The target is the single-stranded DNA-binding protein from Rothia.

Target sequence: MGNLADDPVLRYGPDGKAWVSGRIIENKKDRYDPITKTWVKNENKLVLSYKLSGALAEHFAQSAKKGQRWVITGDLVTREFEKDGVRRSMTEIIGTDAAASVMFGTTSFTRASSGHH

Starting antibody Fv, numbered sequentially along each chain: VH: EVQLQESGPSLVKPSQTLSLTCSVTGDSDSSPEWSWIRKFPGNKLEYMGYIDYDGDTSYHPSLKSRISITRDTSKNQYYLQLNSVTTEDTATYYCASDPYTVWGAGTTVTVSS VL: DIVLTQSPATLSVTPGDSVSLSCRASQSVRNVLHWYQQKSHESPRLLIKYATIRLSGIPSRFSGSGSGTDFTLSINSVETEDFGMYFCQQTRTQVRTFGGGTKLEIK

Co-folded model of the target and the binder:
């Protein structure tokens, strides 16, 4: 769960399949120091890449905006690949669902049309 | 806040290579993609291509043999290279980000002998 | 490639008139169509995304409708700052394309 780093970009591959990728940011809670009677800022952030596909990607791209708080559920996957002759790895959520958080705002729902392929 | 500025030559001779730079300030590392679009005389817009944050590119088929979009993430700069230009490549060139919500001011390039 | 045909090419109106601008796609783009405004000597500005969703800061007199192949941008009670070029764009396919534009000008 966290705040979206960017507005989502809906893309389509050569096969016509929809997908979205992006980053989600979770700021850790500040803690109260009872000795100094002050709040201590937690500077740690969790930044995690996510990927959505198909109808989920299409609905997400139309619903989500930079800075909004969202829950993305799915599989945490580490993939390895080679770029410029160097082996690299990336850990990301392959999302199976996404939900807007109402902790700081309200939302409305519109049913999706059938028949998109 | 993200700001984009195009730079490069305003005049290029036919058969030469057009090279443009998009300089980005602000939260550029968060943008999912960086695009190049051009506007011809007569107000026709053409989407040229993009490079994403992974470095993957996609190009308009009519340009595929002559276009290259690259980046230097250490400088927050994005580059357009268009080879073998003709007078038909005369246009105003824009870079854009954040699914086309942030555009540079544009730079006009004339291809003329 | 998907061709977008905008009509009319030029639309001459007086401030206060209400207008509709048409964009027609050569094949279905579902709702993945966007509308831009470009005034003289300015960069394009995104007005409407996904056919109907108005961006924050865009006046409520702008609205979009349509799906599939036929799309409309409506401007209720045109204001003097609205004159300029209007473009539609589809991003439903890997190769994104723009329409030819409609010039909105003062009568």
């Amino acid at each position: 769960m966290g705040n979206l780093a960017d507005d989502p970009v809906l893309r389509y591959g050569p096969d016509g399949k929809a997908w979205v990728s992006g980053r989600i940011i979770e700021n850790k809670k500040d803690r109260y120091d009872p000795i100094t009677k002050t709040w201590v800022k937690n500077e740690n952030k969790l930044v995690l890449s996510y990927k959505l596909s198909g109808a989920l990607a299409e609905h997400f791209a139309q619903s989500a905006k930079k800075g909004q708080r969202w829950v993305i559920t799915g599989d945490l996957v580490t993939r390895e690949f080679e770029k410029d002759g160097v082996r690299r790895s990336m850990t990301e959520i392959i999302g199976t669902d996404a939900a807007a958080s109402v902790m700081f705002g309200t939302t409305s729902f519109t049913r999706a049309s059938s028949g998109h392929h | 806040e993200v700001q984009l500025q195009e730079s490069g030559p305003s005049l290029v001779k036919p058969s030469q290579t057009l090279s443009l730079t998009c300089s980005v300030t602000g939260d550029s590392d968060s943008s999912p993609e960086w695009s190049w679009i051009r506007k011809f005389p007569g107000n026709k817009l053409e989407y040229m291509g993009y490079i994403d944050y992974d470095g993957d590119t996609s190009y308009h088929p009519s340009l595929k043999s002559r276009i290259s979009i690259t980046r230097d993430t250490s400088k927050n700069q994005y580059y357009l290279q268009l080879n073998s230009v003709t007078t038909e490549d005369t246009a105003t060139y824009y870079c854009a980000s954040d699914p086309y919500t942030v555009w540079g001011a544009g730079t006009t390039v004339t291809v003329s002998s | 490639d998907i061709v977008l045909t905008q009509s009319p090419a030029t639309l001459s109106v007086t401030p206060g008139d209400s207008v509709s601008l048409s964009c027609r796609a050569s094949q279905s783009v579902r709702n993945v169509l966007h509308w831009y405004q470009q005034k003289s000597h300015e960069s394009p500005r995104l007005l409407i995304k996904y056919a109907t969703i108005r961006l924050s800061g865009i006046p409520s007199r702008f609205s979009g409708s349509g799906s599939g192949t036929d799309f409309t941008l409506s401007i209720n009670s045109v204001e003097t700052e609205d004159f300029g070029m209007y473009f539609c764009q589809q991003t439903r396919t890997q190769v994104r394309t723009f329409g030819g534009g409609t010039k909105l000008e003062i009568k």

All structures and binding outcomes described here come from computation, and none has been measured.

The first variant is VH p.Pro32Tyr/VL p.Arg92Asn. In CDR-H1, VH Pro32 rests against target Asp6 and Val9 and makes a backbone hydrogen bond to target Arg11, while VL Arg92 in CDR-L3 lies against target Tyr12. Predicted binding is greatly reduced, and no reliable complex emerges. Tyrosine may crowd the space that proline fills, or asparagine may be too short to cover the target's ring.

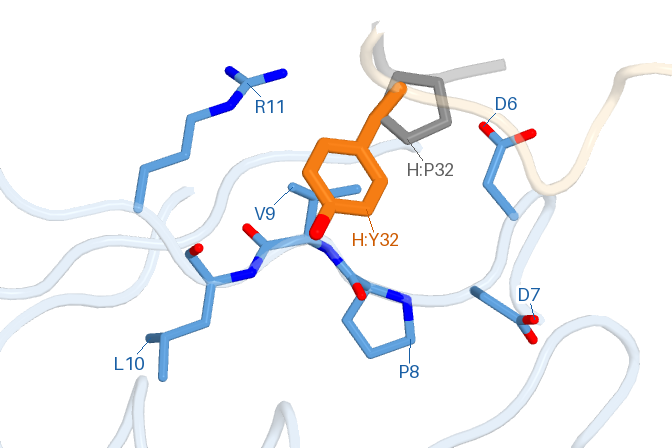
VH p.Pro32Tyr laid onto the parent pose beside target Asp6, Val9 and Arg11, with the old side chain gray, the new one orange and target residues blue. In every panel, a dashed line is a polar contact in that particular model; a bond that most other predictions lack is treated as absent in the text.

VL p.Arg92Leu/p.Gln94Arg alters the CDR-L3 residues that meet target Tyr12 and Pro14, respectively. The variant ranks far lower, without a dependable pose. This stretch of the target may be selective about side-chain shape, although either edit could be responsible.

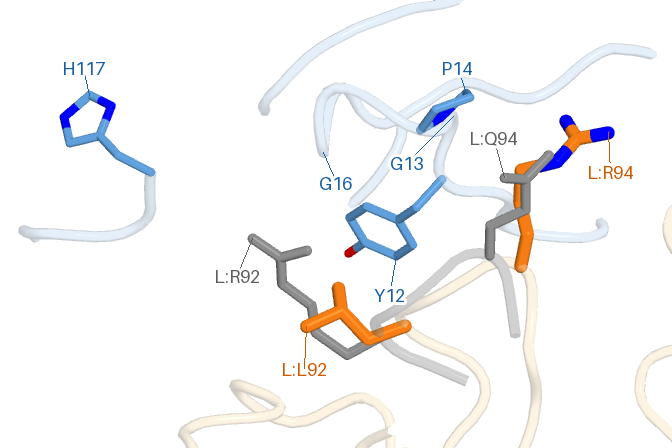
VL p.Arg92Leu/p.Gln94Arg laid onto the parent pose near target Tyr12 and Pro14.

VL p.Arg96Trp replaces a CDR-L3 arginine that sits close to the equally positive target Arg11. Predicted binding is improved, and this variant becomes the parent sequence. The tryptophan lies against target Arg11, so a likely repulsion gives way to an aromatic face well suited to a cation. The gain comes despite the loss of the VH Pro32 backbone hydrogen bond.

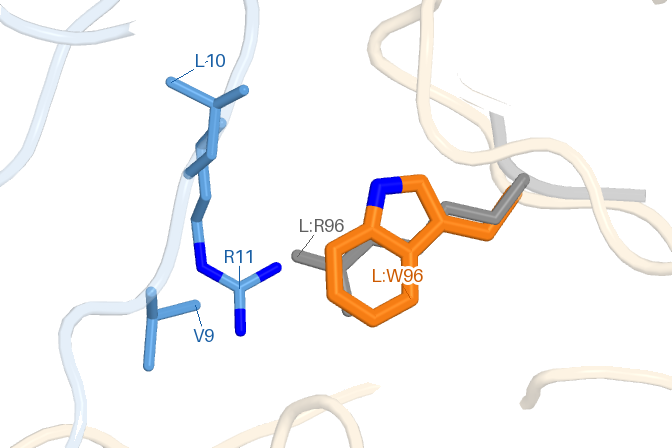
VL p.Arg96Trp with target Val9, Leu10 and Arg11.

In VH p.Asp98Gly/VL p.Thr93Ile, the CDR-H3 aspartate being replaced forms a salt bridge with target Arg11, and the CDR-L3 threonine only grazes target Tyr12. The pair ranks far below the parent sequence and cannot be placed with confidence. Glycine removes the side chain and may loosen CDR-H3, but isoleucine could also contribute.

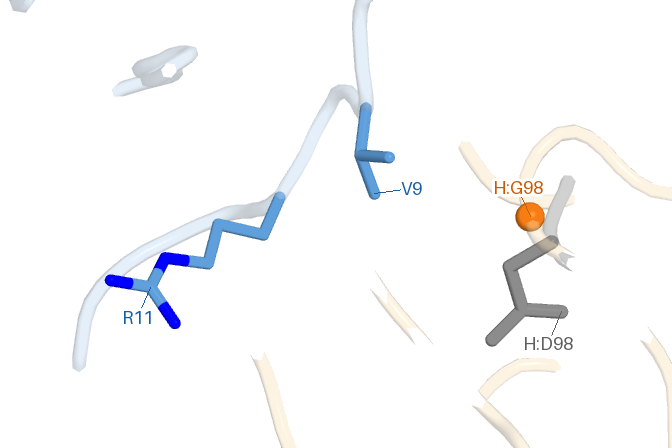
VH p.Asp98Gly near target Val9 and Arg11.

VL p.Thr91Glu changes another CDR-L3 threonine in marginal contact with target Tyr12. Predicted binding falls sharply, with no credible pose. A longer, charged side chain is probably hard to accommodate near the hydrophobic target Leu10, so even a position with little contact can be restrictive.

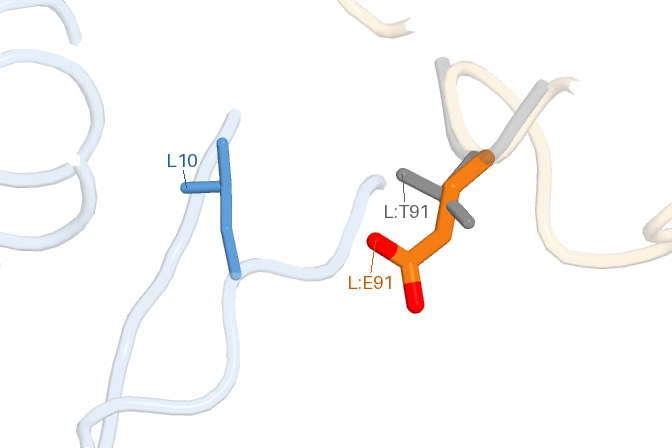
VL p.Thr91Glu laid onto the parent pose beside target Leu10.

Next is VH p.Ser30Trp/VL p.Gln94Leu. VH Ser30 hydrogen-bonds to target Asp6 and the backbone of target Ala5, and VL Gln94 rests on target Pro14. This variant ranks much lower, and its placement is uncertain. A bulky indole is unlikely to reproduce serine's close polar contacts, though the leucine may share the blame.

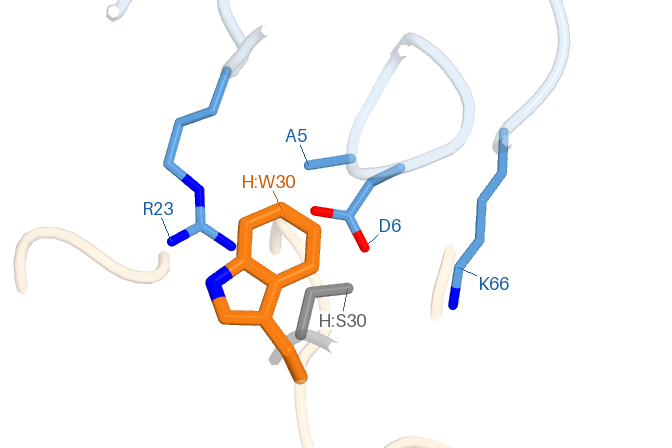
VH p.Ser30Trp laid onto the parent pose near target Ala5, Asp6, Arg23 and Lys66.

VH p.Asp54Ser removes a CDR-H2 carboxylate that pairs with target Arg79. Predicted binding is essentially unchanged, and the parent sequence is retained. The serine settles against target Met90, while framework VH Arg71 comes near the like-charged target Lys83. The salt bridge appears dispensable, perhaps because water competes for it.

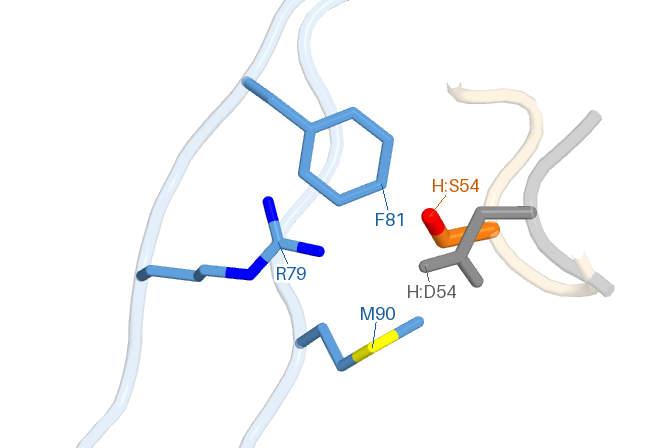
VH p.Asp54Ser with target Arg79, Phe81 and Met90.

VH p.Asp27Glu/p.Tyr53Ile combines a CDR-H1 position that has no persistent contact with a CDR-H2 tyrosine lying against target Arg23. It ranks about level with the parent sequence and is not kept. VH Glu27 still lacks a stable partner, and VH Ile53 maintains the contact with target Arg23, suggesting that an aliphatic surface can stand in for the ring.

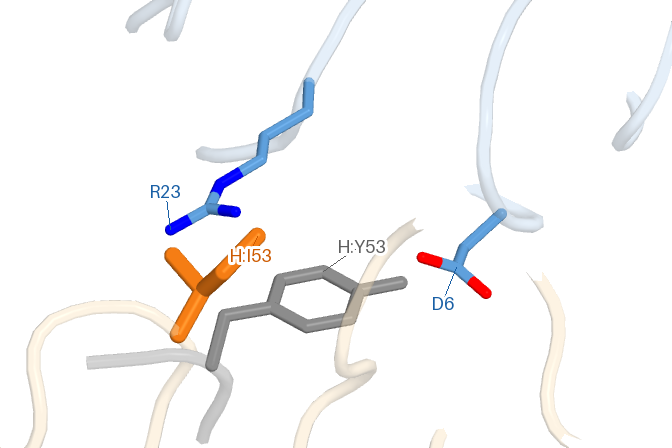
VH p.Tyr53Ile beside target Asp6 and Arg23.

VH p.Tyr50Leu/VL p.Tyr50Gly exchanges a tyrosine in each chain. The VH ring lies against target Arg11, and the VL ring against target Leu10 and Gln62. Predicted binding is severely reduced, leaving no trustworthy pose. Lost aromatic packing is the probable cause, but the share of each ring is unknown.

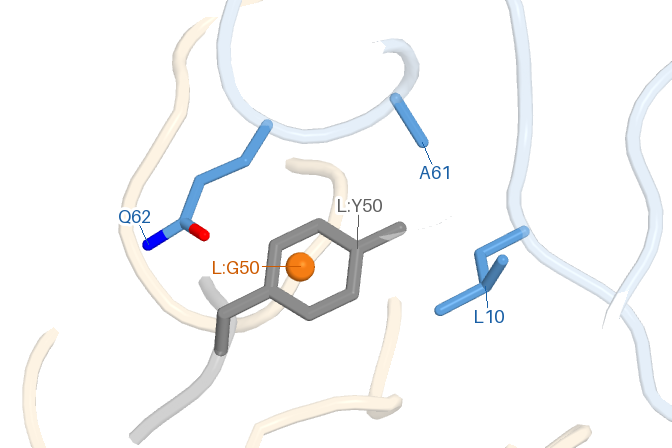
VL p.Tyr50Gly near target Leu10, Ala61 and Gln62.

VL p.Gln94Asn/p.Trp96Arg shortens the residue on target Pro14 and returns arginine to the position covering target Arg11. The variant ranks lower. VL Asn94 meets target Gly13 and Pro14, but VL Arg96 only brushes target Arg11 and Tyr12. The pose shifts, and new salt bridges from VH Asp54 to target Lys51 and VL Lys49 to target Asp7 do not compensate. This agrees with the earlier advantage of tryptophan alone.

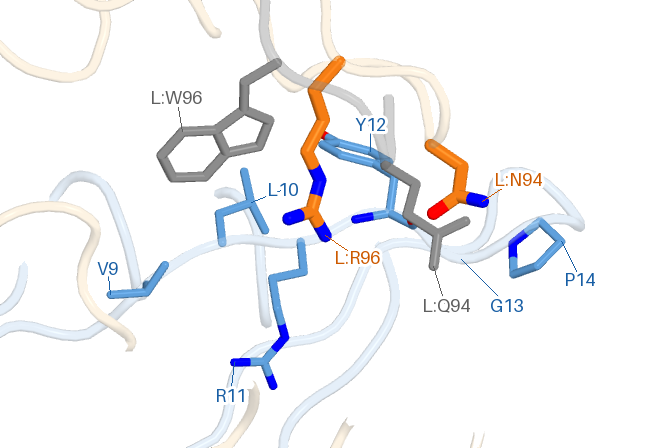
VL p.Gln94Asn/p.Trp96Arg along the target segment from Val9 to Pro14.

VL p.Tyr50Phe/p.Leu55Glu edits CDR-L2, where the tyrosine contacts target Leu10 and Gln62 and the leucine has no lasting partner. The variant ranks higher and becomes the parent sequence. VL Phe50 keeps the ring's contacts and also meets Ala61 in the target helix. VL Glu55 forms a salt bridge with target Lys65, although it lies near target Asp7 and VL Lys49 now approaches the same lysine. Elsewhere, VH Asp29 pairs with target Lys45 and VH Ser31 gains a backbone hydrogen bond to target Asp6. Closer nonpolar packing, the added charge pair or both could explain the gain.

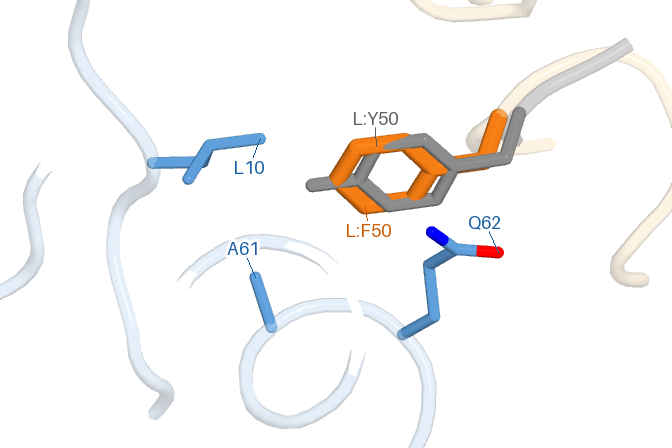
VL p.Tyr50Phe with target Leu10, Ala61 and Gln62.

In VH p.Tyr53His/p.Asp54Gly, the outgoing tyrosine rests on target Arg23 and hydrogen-bonds to target Ser49, and the aspartate pairs with target Arg79. There is little change in predicted binding, so the parent sequence stands. The histidine merely skims target Ser21 and Ser49, and the glycine target Phe81 and Lys83. This part of CDR-H2 seems to contribute little.

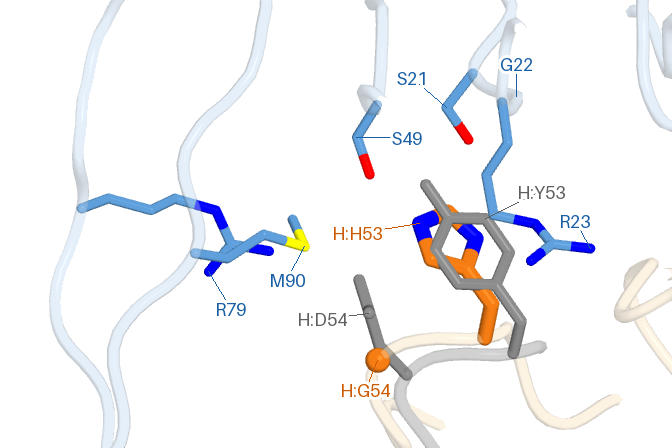
VH p.Tyr53His/p.Asp54Gly near target Ser21, Arg23, Ser49 and Arg79.

VH p.Asp54Gly/p.Pro99Ala again removes the partner of target Arg79, this time with the CDR-H3 proline that lies on target Asp7 and Val9. Predicted binding is reduced. The glycine grazes target Phe81, the alanine holds only target Asp7, and the salt bridges from VH Asp27 to target Lys66 and VH Asp29 to target Lys45 disappear. Since VH Gly54 is tolerated in the preceding variant, the loss of proline is the likelier cause.

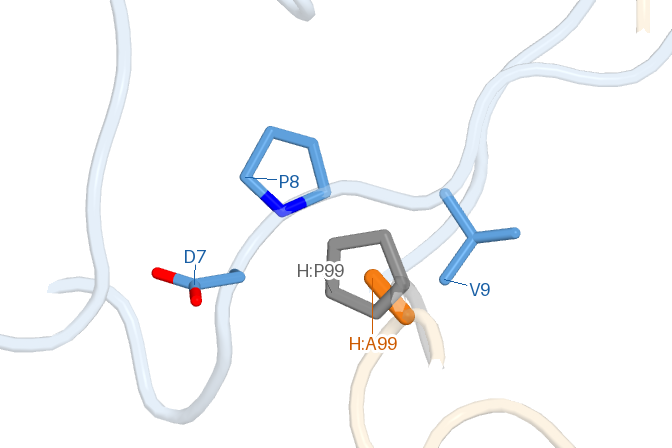
VH p.Pro99Ala beside target Asp7, Pro8 and Val9.

VL p.Ile53Met changes a CDR-L2 residue in contact with target Gln62. The ranking hardly moves, and the edit is not carried forward. Methionine keeps that contact, so a flexible aliphatic chain apparently serves as well as a branched one. A hydrogen bond from VH Tyr47 to target Arg11 appears without evident benefit.

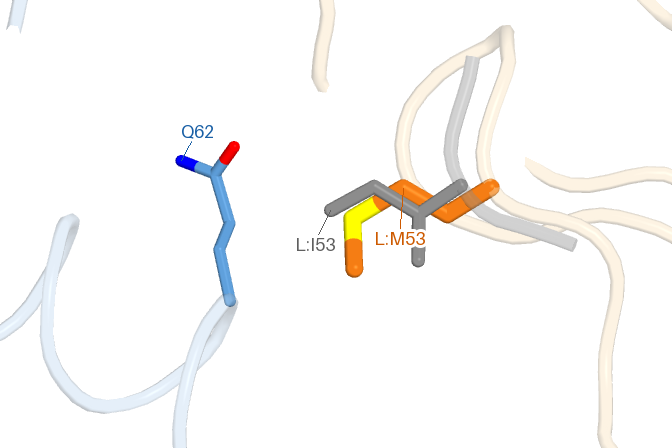
VL p.Ile53Met beside target Gln62.

VH p.Pro99Ala/p.Thr101Ser trims the proline on target Asp7 and Val9 together with a threonine that lightly touches target Asp7. This variant ranks below the parent sequence. The alanine scarcely reaches target Val9, the serine has no stable contact, and neighbouring VH Asp98 loses target Val9 and Arg11 and approaches the like-charged target Asp6. Proline may hold CDR-H3 in register, though its edit is never tested alone.

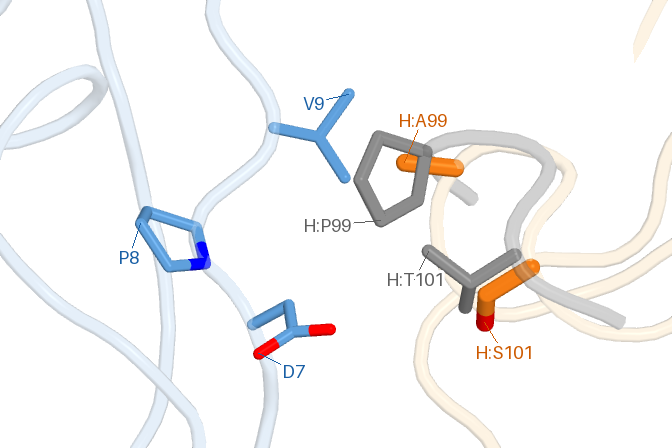
VH p.Pro99Ala/p.Thr101Ser near target Asp7, Pro8 and Val9.

VH p.Asp27Val/VL p.Thr91Ile replaces an aspartate now paired with target Lys66 and the threonine at the edge of target Tyr12. The result is reduced predicted binding. VL Ile91 gains packing on target Leu10, but VH Val27 finds no partner, VH Asp29 loses target Lys45 and VH Asp98 leaves target Val9. The lost charge pairs may outweigh the new packing, or isoleucine may itself disturb the fit.

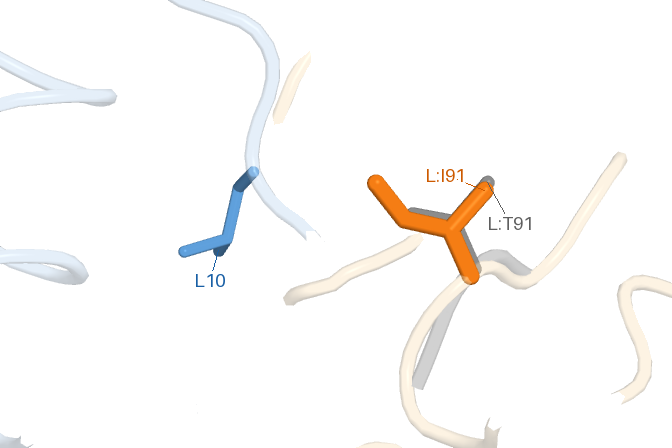
VL p.Thr91Ile beside target Leu10.

In VH p.Asp98Gly/VL p.Ile53Phe, the aspartate touches target Val9 and pairs with target Arg11, while the isoleucine lies on target Gln62. The variant ranks lower. Glycine makes no persistent contact, phenylalanine only grazes target Gln62, and VH Asp29 and Ser30 lose their bonds to target Lys45 and Asp6. Poorer packing at either edited site could be responsible.

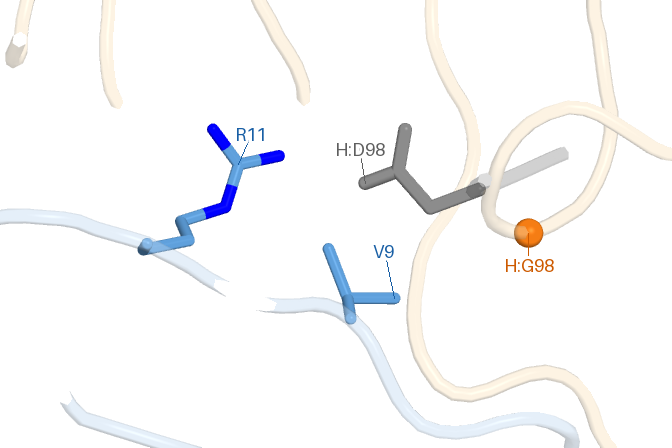
VH p.Asp98Gly with target Val9 and Arg11.

VH p.Asp98Asn/p.Tyr100Leu neutralizes the same aspartate on target Val9 and Arg11 and replaces a CDR-H3 tyrosine with no steady contact. Predicted binding is improved, and both edits are kept. Asparagine preserves the packing on target Val9 without the salt bridge, and leucine remains out of contact. VH Thr101 gains a hydrogen bond to target Asp7, while VL Asn31 loses one to target Gln62. Side-chain shape may matter more than charge at VH position 98, near the acidic target Asp6 and Asp7, but an indirect effect of leucine cannot be excluded.

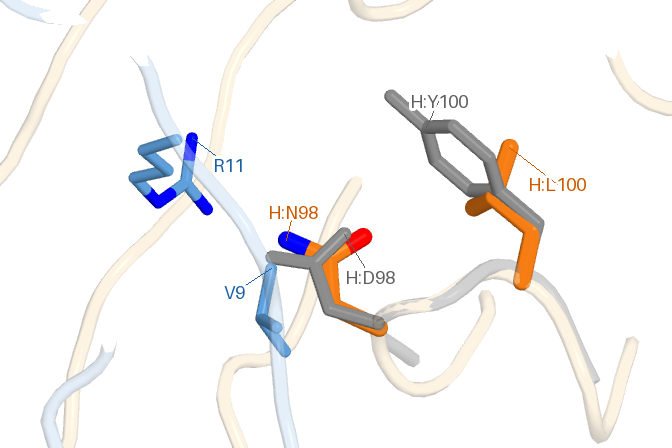
VH p.Asp98Asn/p.Tyr100Leu near target Val9 and Arg11.

This variant is the best overall. It carries VH p.Asp98Asn/p.Tyr100Leu and VL p.Tyr50Phe/p.Leu55Glu/p.Arg96Trp, ranks far higher than the starting design and has a confidently predicted interface.

Final sequence: VH: EVQLQESGPSLVKPSQTLSLTCSVTGDSDSSPEWSWIRKFPGNKLEYMGYIDYDGDTSYHPSLKSRISITRDTSKNQYYLQLNSVTTEDTATYYCASNPLTVWGAGTTVTVSS VL: DIVLTQSPATLSVTPGDSVSLSCRASQSVRNVLHWYQQKSHESPRLLIKFATIRESGIPSRFSGSGSGTDFTLSINSVETEDFGMYFCQQTRTQVWTFGGGTKLEIK

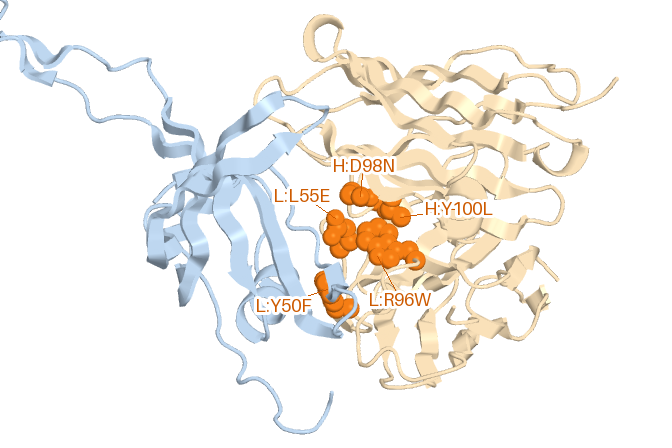
The whole final complex, with the target pale blue, the binder pale orange and side chains that differ from the start shown as orange spheres.

The predictions favor a binder centred on the target segment from Asp6 to Pro14. Target Arg11 is best met by aromatic rings at VL Trp96 and VH Tyr50, with an acidic partner at VH Glu33. The preceding target loop suits the compact VH Pro32 and Pro99, an asparagine at VH position 98, and small hydrogen-bonding residues at VH Ser30 and Thr101. Target Tyr12 and Pro14 are covered by VL Arg92 and Gln94, whose replacements all occur in lower-ranking pairs. Target Leu10 and the adjacent helix favor a ring at VL position 50 and an aliphatic residue at VL position 53.

Around this core, the favored design places VH Asp27, VH Asp29 and VL Glu55 opposite target Lys66, Lys45 and Lys65, while VH positions 53 and 54 tolerate substitution. The predictions disfavor arginine at VL position 96 and glutamate at VL position 91. With less certainty, because those edits come in pairs, they also argue against bulky rings at VH positions 30 and 32, and against cutting VH positions 98 and 99 or VL position 50 down to glycine or alanine.